# Reshaping a minibinder against ribonuclease P subunit p14, swap by swap

The surface our binder covers is a largely hydrophobic stretch of helices, loops and strand edge, with a few charges around its rim. It belongs to ribonuclease P protein subunit p14 from Syngnathus, and the binder is a 91-residue, three-helix miniprotein.

Target sequence: MNPESTDEPIVYRSVVLKDVAPYQYMKVCLVLEDKSTKVSEVDLKYFIISGLKSLHGEVGAALHFDVFKYDEDTLTAFLRVSKSGLVKLWSSLTLLGFYNNQCCAFRVLQVSPFLLSLTGNSRELELD

Starting binder: GRSRAELLAELKRMYRRRADRRVREGAEILRRQYREAAPPGGSPEEAEREDEALYRQLLATARELLPALFPALEGLSPEEIRRRLAGFRSQ

Computed backbone of the complex, before any changes:
Amino acid sequence: MNPESTDEPIVYRSVVLKDVAPYQYMKVCLVLEDKSTKVSEVDLKYFIISGLKSLHGEVGAALHFDVFKYDEDTLTAFLRVSKSGLVKLWSSLTLLGFYNNQCCAFRVLQVSPFLLSLTGNSRELELD
Amino acid sequence: GRSRAELLAELKRMYRRRADRRVREGAEILRRQYREAAPPGGSPEEAEREDEALYRQLLATARELLPALFPALEGLSPEEIRRRLAGFRSQ
Repeated sequence: MNPESTDEPIVYRSVVLKDVAPYQYMKVCLVLEDKSTKVSEVDLKYFIISGLKSLHGEVGAALHFDVFKYDEDTLTAFLRVSKSGLVKLWSSLTLLGFYNNQCCAFRVLQVSPFLLSLTGNSRELELD
Repeated sequence: GRSRAELLAELKRMYRRRADRRVREGAEILRRQYREAAPPGGSPEEAEREDEALYRQLLATARELLPALFPALEGLSPEEIRRRLAGFRSQ
């Protein structure tokens, strides 16, 4: 006899996981006018923080986010941010247009509450 | 040619147009990602409404914030404004 039924509503489990997922994950690419420009992970993070501060003030400067993966060759970054901070971060990336006096654009490639959705795309993540 | 004031007005217009374009591109990608990753049992109508709400929030936020960039632009020389305008045309 199995007292722990497997008939639990899948909708309940799905809702509970979604509601307690504290983070959003973003895959973004920095596109620069001068393709030879090198941008370290530290440089990238400070650039994004500068955008957050200039656009959202001290609230933006205090927004916590992580760069948990970064490819300096493709300028592709994987960001983690609180669910409540997603729009602040995304709007800042959207409006940032100049890096060290050259034109730039962040291209948002993927956004998901689940990290595996980003890492499951081996073509774009180059995981292994 | 063009006066500094005319160049600056054009630059601000280009910032607005680019912000609108980038929000649409990002929101379109987000809509595709959420629809493909939605939990089982999700309603397509609910997913579409959530995507539309997120798009509207991103667009409204970007537009509300865009003027925060403009004070820094007021100090630019005509040469710097022209260089930035050229950068927008190359994007």

Every structure and binding effect here comes from computation, with nothing measured. Each variant is built on the best design so far, the current lead, and compared with it. Swaps are always in the binder, and target residues are marked as such.

## 1. Ala37Leu

How does Ala37Leu rate as a change to binding?

Prediction: neutral, most likely. Ala37, in helix 1, has no lasting contact, and leucine only grazes target Ser117. The extra hydrophobic bulk seems to find little to cover, so the starting design stays.

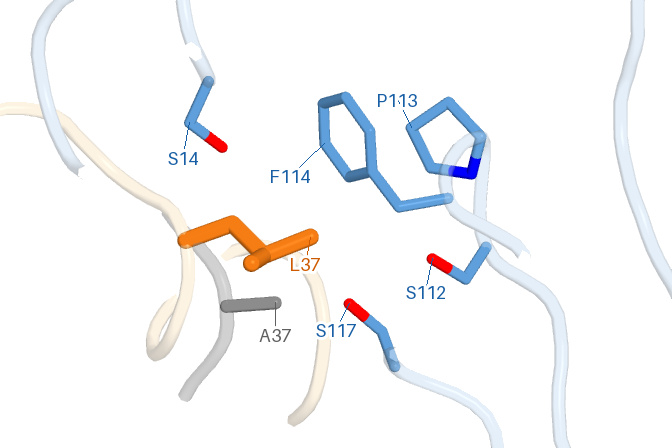
Ala37Leu near target Phe114 and Ser117, with the old side chain gray, the new one orange and target residues blue. In every panel, a dashed line is a polar contact in that particular model; some don't hold up in repeat predictions, and the text doesn't count them.

## 2. Leu54Ile

Does Leu54Ile favor or disfavor binding?

Prediction: it favors binding. Leu54, in helix 2, only brushes target Val87 and Trp90, whereas isoleucine settles against target Leu86 and Trp90. Branching closer to the backbone may fit this hydrophobic patch better, though contacts elsewhere also rearrange. This becomes the current lead.

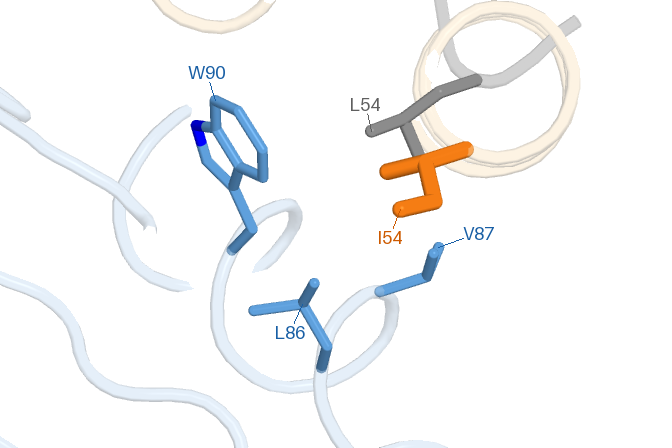
Leu54Ile beside target Leu86, Val87 and Trp90.

## 3. Arg18Trp, Arg32Glu, Arg83Thr and Arg84Glu

Which binds more tightly, this variant or the current lead?

Prediction: the current lead, by far. In the lead, Arg18, Arg32 and Arg83 hydrogen-bond to the target backbone at Cys104, Leu109 and Asn101 respectively, and Arg84 rests on target Phe98. The variant cannot be placed reliably on the target. Losing those arginines is a plausible cause, but none can be singled out.

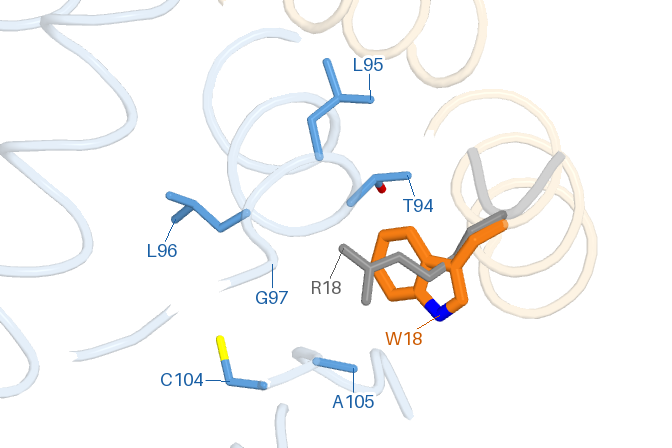
Arg18Trp laid onto the earlier pose, near target Leu96 and Cys104.

## 4. Ala68Pro

Does Ala68Pro improve binding, or is it a liability?

Prediction: a serious liability. Ala68 lightly touches target Ser54 and Leu55, and proline keeps neither contact. Lacking a backbone NH, proline may distort helix 2, which would fit binder Leu69 coming away from target Leu95.

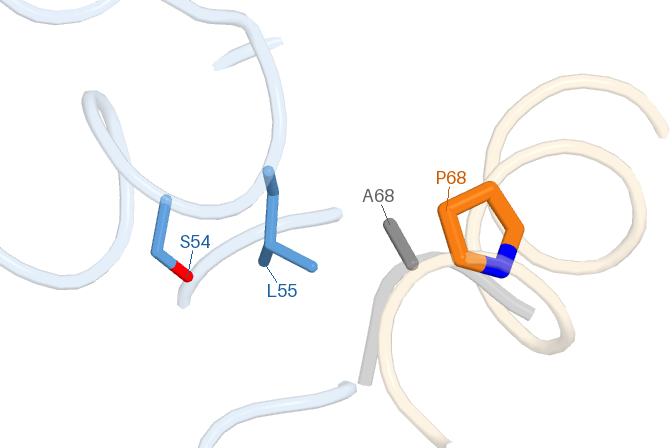
Ala68Pro beside target Ser54 and Leu55.

## 5. Leu65Ala

Can I order Leu65Ala without worrying about losing binding?

Prediction: yes, binding should improve. Leu65, in helix 2, lies against target Leu55 and His56, while alanine keeps only Leu55. Meanwhile binder Arg18 gains a hydrogen bond to the backbone of target Thr94, and binder Phe88 picks up target Phe98. Perhaps the smaller side chain lets the binder seat better. This is the new lead.

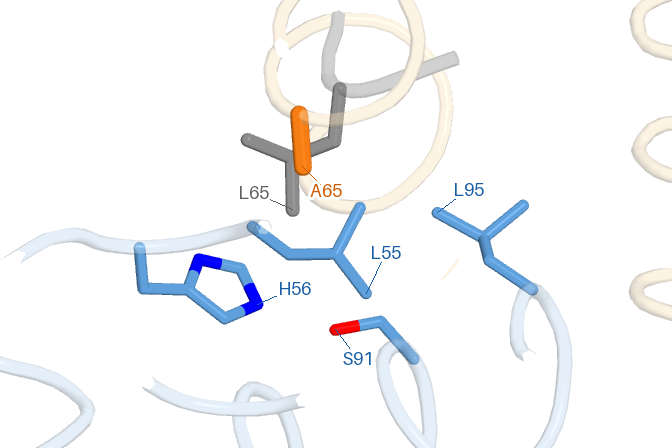
Leu65Ala beside target Leu55, His56 and Leu95.

## 6. Arg84Ser

Does Arg84Ser weaken or strengthen the association?

Prediction: it weakens it. Arg84, in helix 3, lays its long side chain on target Phe98, which serine scarcely reaches. Binder Phe88 also leaves that ring, and binder Arg18 loses its bonds to the target backbone at Thr94 and Leu96. Arg84 may help hold this whole corner together.

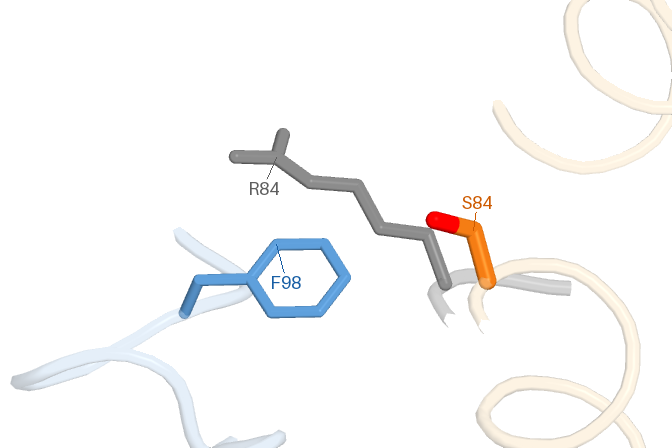
Arg84Ser next to target Phe98.

## 7. Phe88Leu

What is the verdict on Phe88Leu?

Prediction: probably neutral. Leucine takes over phenylalanine's contact with target Phe98, suggesting that this spot in helix 3 needs no aromatic ring. The lead keeps Phe88.

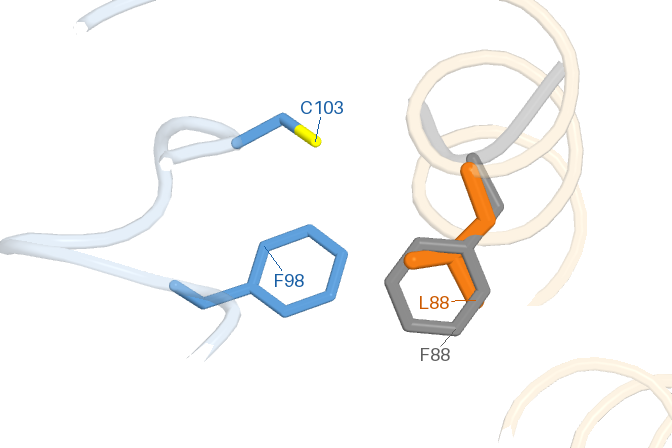
Phe88Leu near target Phe98 and Cys103.

## 8. Arg18Glu, Gln33Glu, Ala68Ser and Phe88Trp

Do these swaps favor or disfavor binding?

Prediction: they disfavor it. Arg18 hydrogen-bonds to the target backbone at Thr94, Leu96 and Cys104, while glutamate, unable to donate to carbonyls, loses touch. Glu33 trades a bond to the backbone of target Val111 for one to target Gln110, Ser68 changes little, and Trp88 spreads over target Gly97, Phe98 and Cys103. Arg18Glu is the likeliest cause, though it is not tested alone.

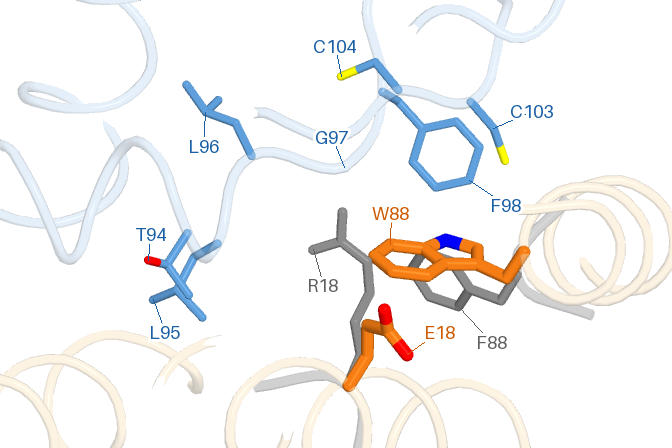
Arg18Glu and Phe88Trp around target Thr94, Leu96, Phe98 and Cys104.

## 9. Gly26Leu, Leu58Trp, Ala62Leu and Ala65Ser

Is this variant or the current lead the tighter binder?

Prediction: the current lead, by a wide margin. In the lead, Gly26 and Leu58 face target Trp90, Ala62 meets target Leu95, and Ala65 meets target Leu55. The variant yields no trustworthy binding arrangement. All these swaps enlarge side chains in the interface core, so crowding is a reasonable guess.

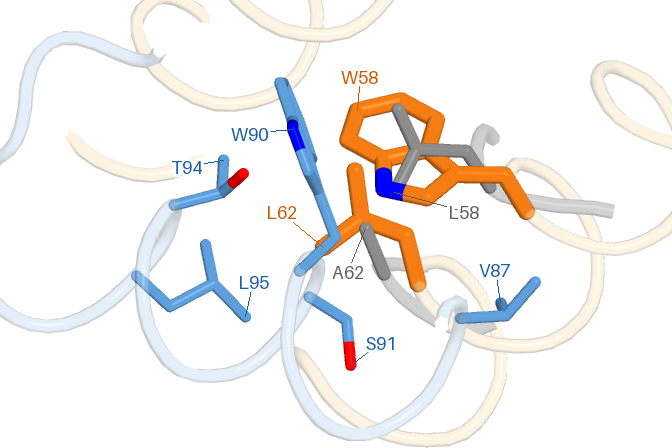
Leu58Trp and Ala62Leu near target Val87, Trp90 and Leu95.

## 10. Ile29Arg

Is Ile29Arg an improvement or a liability for binding?

Prediction: neither. Ile29, in helix 1, skims the target strand from Val108 to Gln110. Arginine hydrogen-bonds to the backbone of target Val108 and leans on Leu109, but brings its positive charge close to target Arg107. Gain and repulsion may cancel, and Ile29 stays.

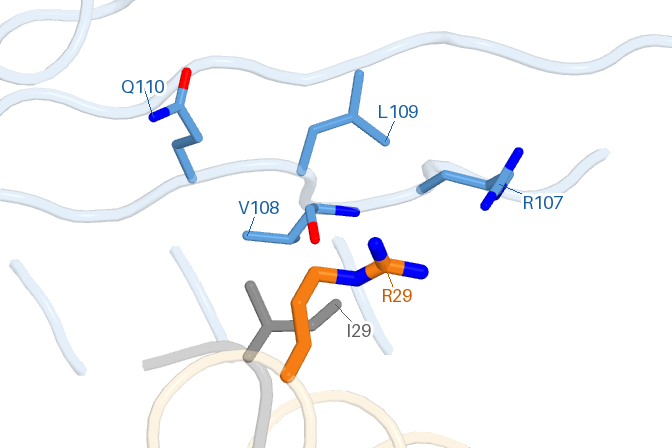
Ile29Arg along target Arg107, Val108, Leu109 and Gln110.

## 11. Ala65Asn

Can I order Ala65Asn and expect to keep binding?

Prediction: no, binding likely drops. Asparagine gives up alanine's contact with target Leu55 to hydrogen-bond with target His56, and binder Arg18 loses its bond to target Thr94. Since leucine also trails alanine here, the site appears to prefer something small.

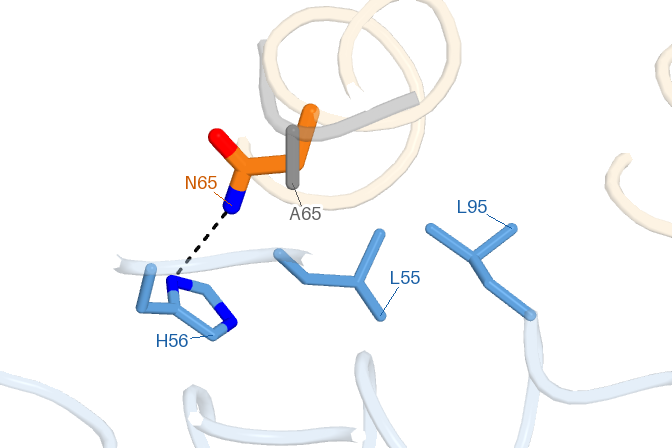
Ala65Asn beside target Leu55 and His56.

## 12. Ala37Phe

Does Ala37Phe loosen or tighten the association?

Prediction: it does neither. Phenylalanine rests on target Ser117, which alanine only grazes, while binder Phe88 slips off target Phe98. A small polar serine probably offers a ring little reward. The lead is unchanged.

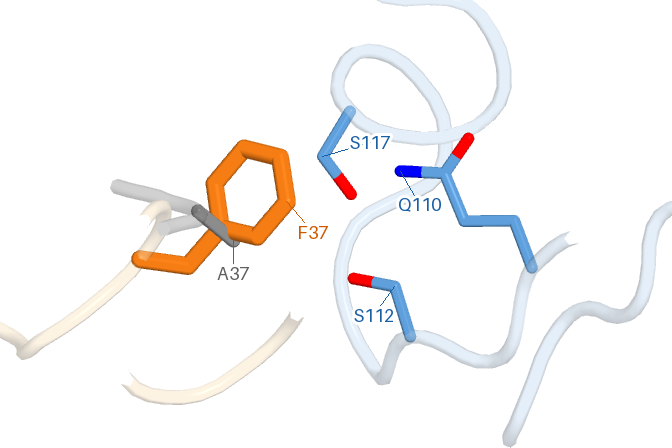
Ala37Phe near target Gln110, Ser112 and Ser117.

## 13. Ala19Val, Ala27Arg, Gln57Gly and Gly87Lys

How do these swaps rate for binding?

Prediction: harmful, most likely. Val19 sits more firmly on target Leu95, and Lys87 forms a salt bridge with target Glu33. However, Arg27 loses alanine's light touch on target Trp90, and Gly57 retains little of glutamine's contact with target Val87. Glycine may also loosen helix 2, but the effects cannot be separated.

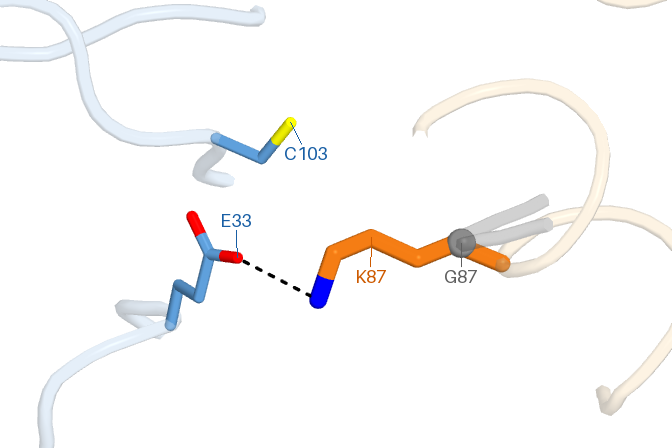
Gly87Lys near target Glu33 and Cys103, with the old binder laid onto the new pose.

## 14. Arg22Ala, Ala38Val, Ala68Val and Phe88Ile

Does this combination work for or against binding?

Prediction: strongly against. Ala22 cannot make arginine's hydrogen bond to the backbone of target Phe106, and Ile88 leaves target Phe98. Val68 just brushes target Leu55, and position 38 stays out of contact. The binder shifts, and its Arg18 loses the bonds to target Thr94 and Leu96, so the damage looks widespread.

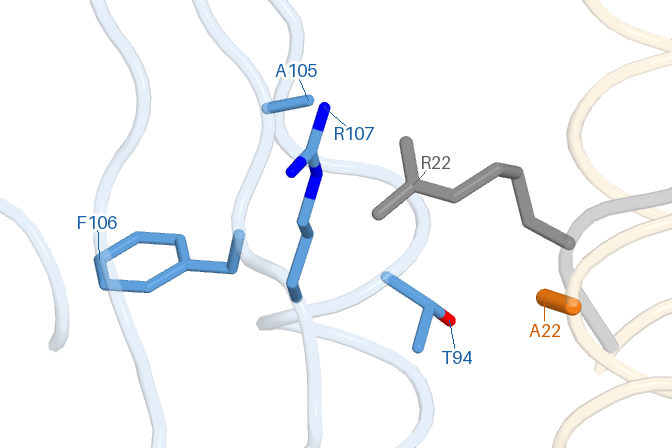
Arg22Ala near target Ala105, Phe106 and Arg107.

## 15. Pro40Gly, Gln57Ala, Phe88Met and Gln91Leu

Which holds the target more tightly, this variant or the current lead?

Prediction: the variant. At the binder's tail, Gln91 lies on target Cys103. Leucine covers both Cys103 and Cys104, and its backbone hydrogen-bonds to target Arg107. Ala57 keeps the contact with target Val87, Gly40 remains out of contact, and Met88 leaves target Phe98 to graze Cys103. A better-seated hydrophobic tail could explain the gain, but no swap is isolated. All four enter the new lead.

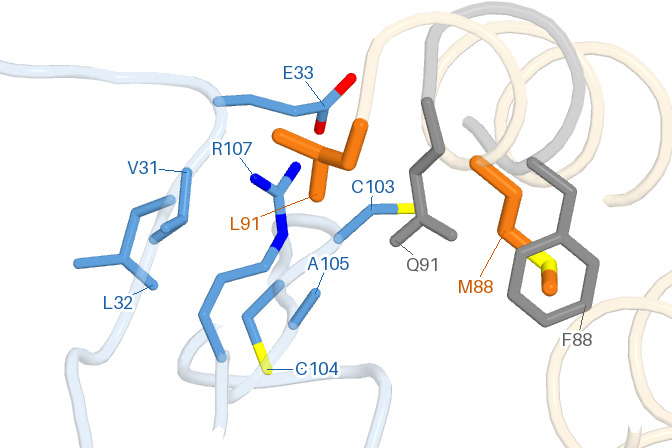
Gln91Leu and Phe88Met near target Cys103, Cys104 and Arg107.

## 16. Ala37Leu

On this lead, does Ala37Leu improve binding or compromise it?

Prediction: neither, it looks neutral. Ala37 now sits against target Ser117, and leucine exchanges that contact for target Phe114. This edge of the interface seems indifferent to added bulk, and alanine stays.

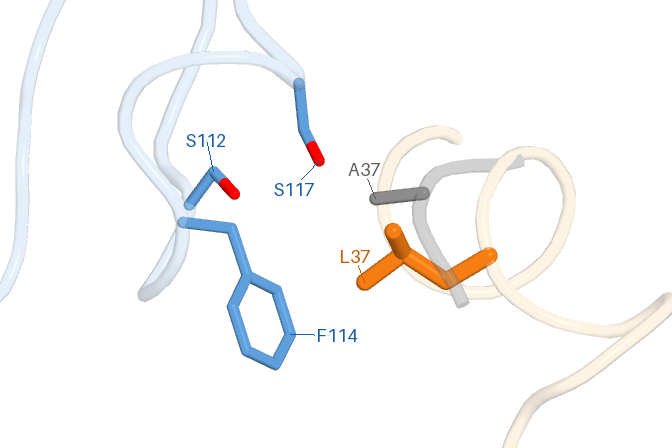
Ala37Leu near target Ser112, Phe114 and Ser117.

## 17. Arg22Gly, Leu30Tyr, Gln33Tyr and Leu58Phe

Can I order this variant without risking binding?

Prediction: no, binding likely drops sharply. Gly22 loses arginine's contact with target Arg107, and Tyr33 loses glutamine's hydrogen bond to target Gln110. Tyr30 and Phe58 stay on target Trp90, adding target Gln24 and Val87 respectively, yet binder Ile54 leaves target Leu86. The larger rings may push the core apart, and glycine may destabilize helix 1.

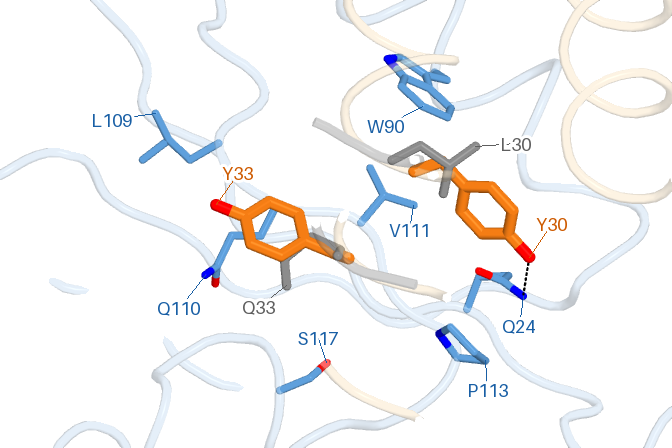
Leu30Tyr and Gln33Tyr near target Gln24, Trp90, Gln110 and Val111.

## 18. Gly26Val

Does Gly26Val weaken or strengthen the association?

Prediction: it weakens it. Valine presses on target Trp90, which glycine only skims from helix 1. Binder Ile29 loses target Gln110, and binder Leu91 loses its bond to target Arg107. The added side chain may act as a wedge.

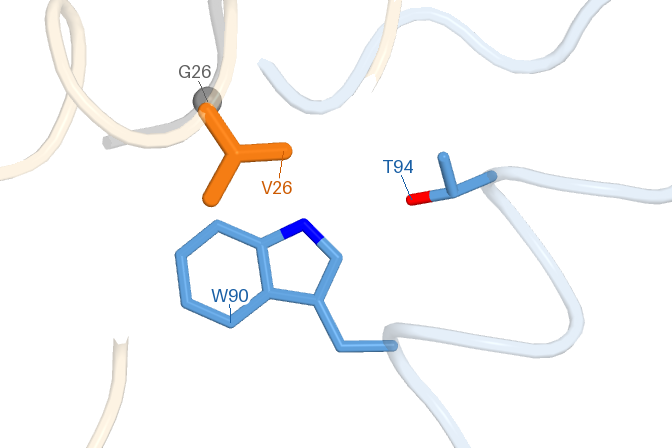
Gly26Val near target Trp90 and Thr94, with the old binder laid onto the new pose.

## 19. Ala19Gln, Gln33Thr, Glu50Asp and Gly87His

What is the verdict on these swaps?

Prediction: very harmful, most likely. Gln19 and His87 gain hydrogen bonds to target Thr94 and Glu33 respectively, and Thr33 moves from target Gln110 to Val111 and Ser112. The shorter Asp50 loses glutamate's salt bridge with target Lys83, and binder Leu91 loses its bond to target Arg107. Those losses may outweigh the gains, though no single swap can be blamed.

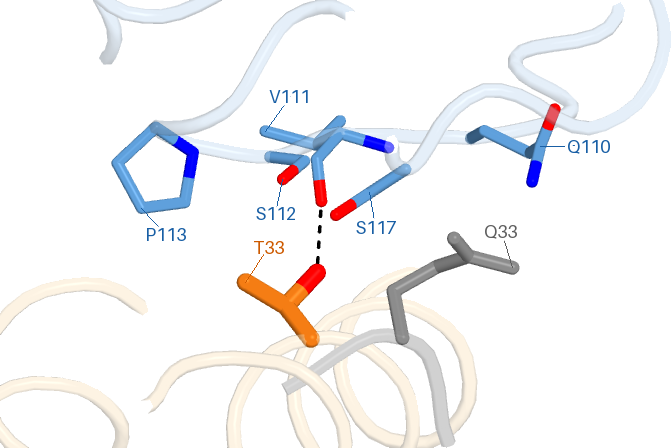
Gln33Thr beside target Gln110, Val111 and Ser112.

## What this target wants

The best design is variant 15, predicted to bind far better than the start. It carries Pro40Gly, Leu54Ile, Gln57Ala, Leu65Ala, Phe88Met and Gln91Leu.

Final binder: GRSRAELLAELKRMYRRRADRRVREGAEILRRQYREAAPGGGSPEEAEREDEAIYRALLATAREALPALFPALEGLSPEEIRRRLAGMRSL

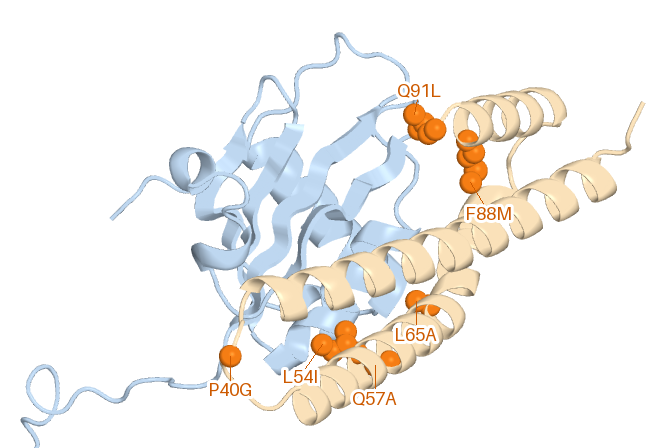
The final complex, with the target pale blue, the binder pale orange and side chains that differ from the start as orange spheres.

The predictions favor a closely fitted aliphatic core: binder Leu30 and Leu58 on target Trp90, Ile54 on target Leu86, and Ala65, Ala68 and Leu69 on target Leu55. Binder positions 26 and 65 do best small, as glycine and alanine.

Around that core, they favor a long side chain, Arg84, over target Phe98. The best design also uses Arg18 to bond the target backbone, Gln33 to bond target Gln110, Glu50 to pair with target Lys83, and Leu91 to cover target Cys103 and Cys104, although these positions change only in combinations. Binder positions 29, 37 and 88 tolerate the single swaps tried without gaining from them.

The changes to avoid, by these predictions, are proline at 68, extra bulk in the core, and removing several interface arginines together. A new contact is worth having only if the rest of the binder stays seated.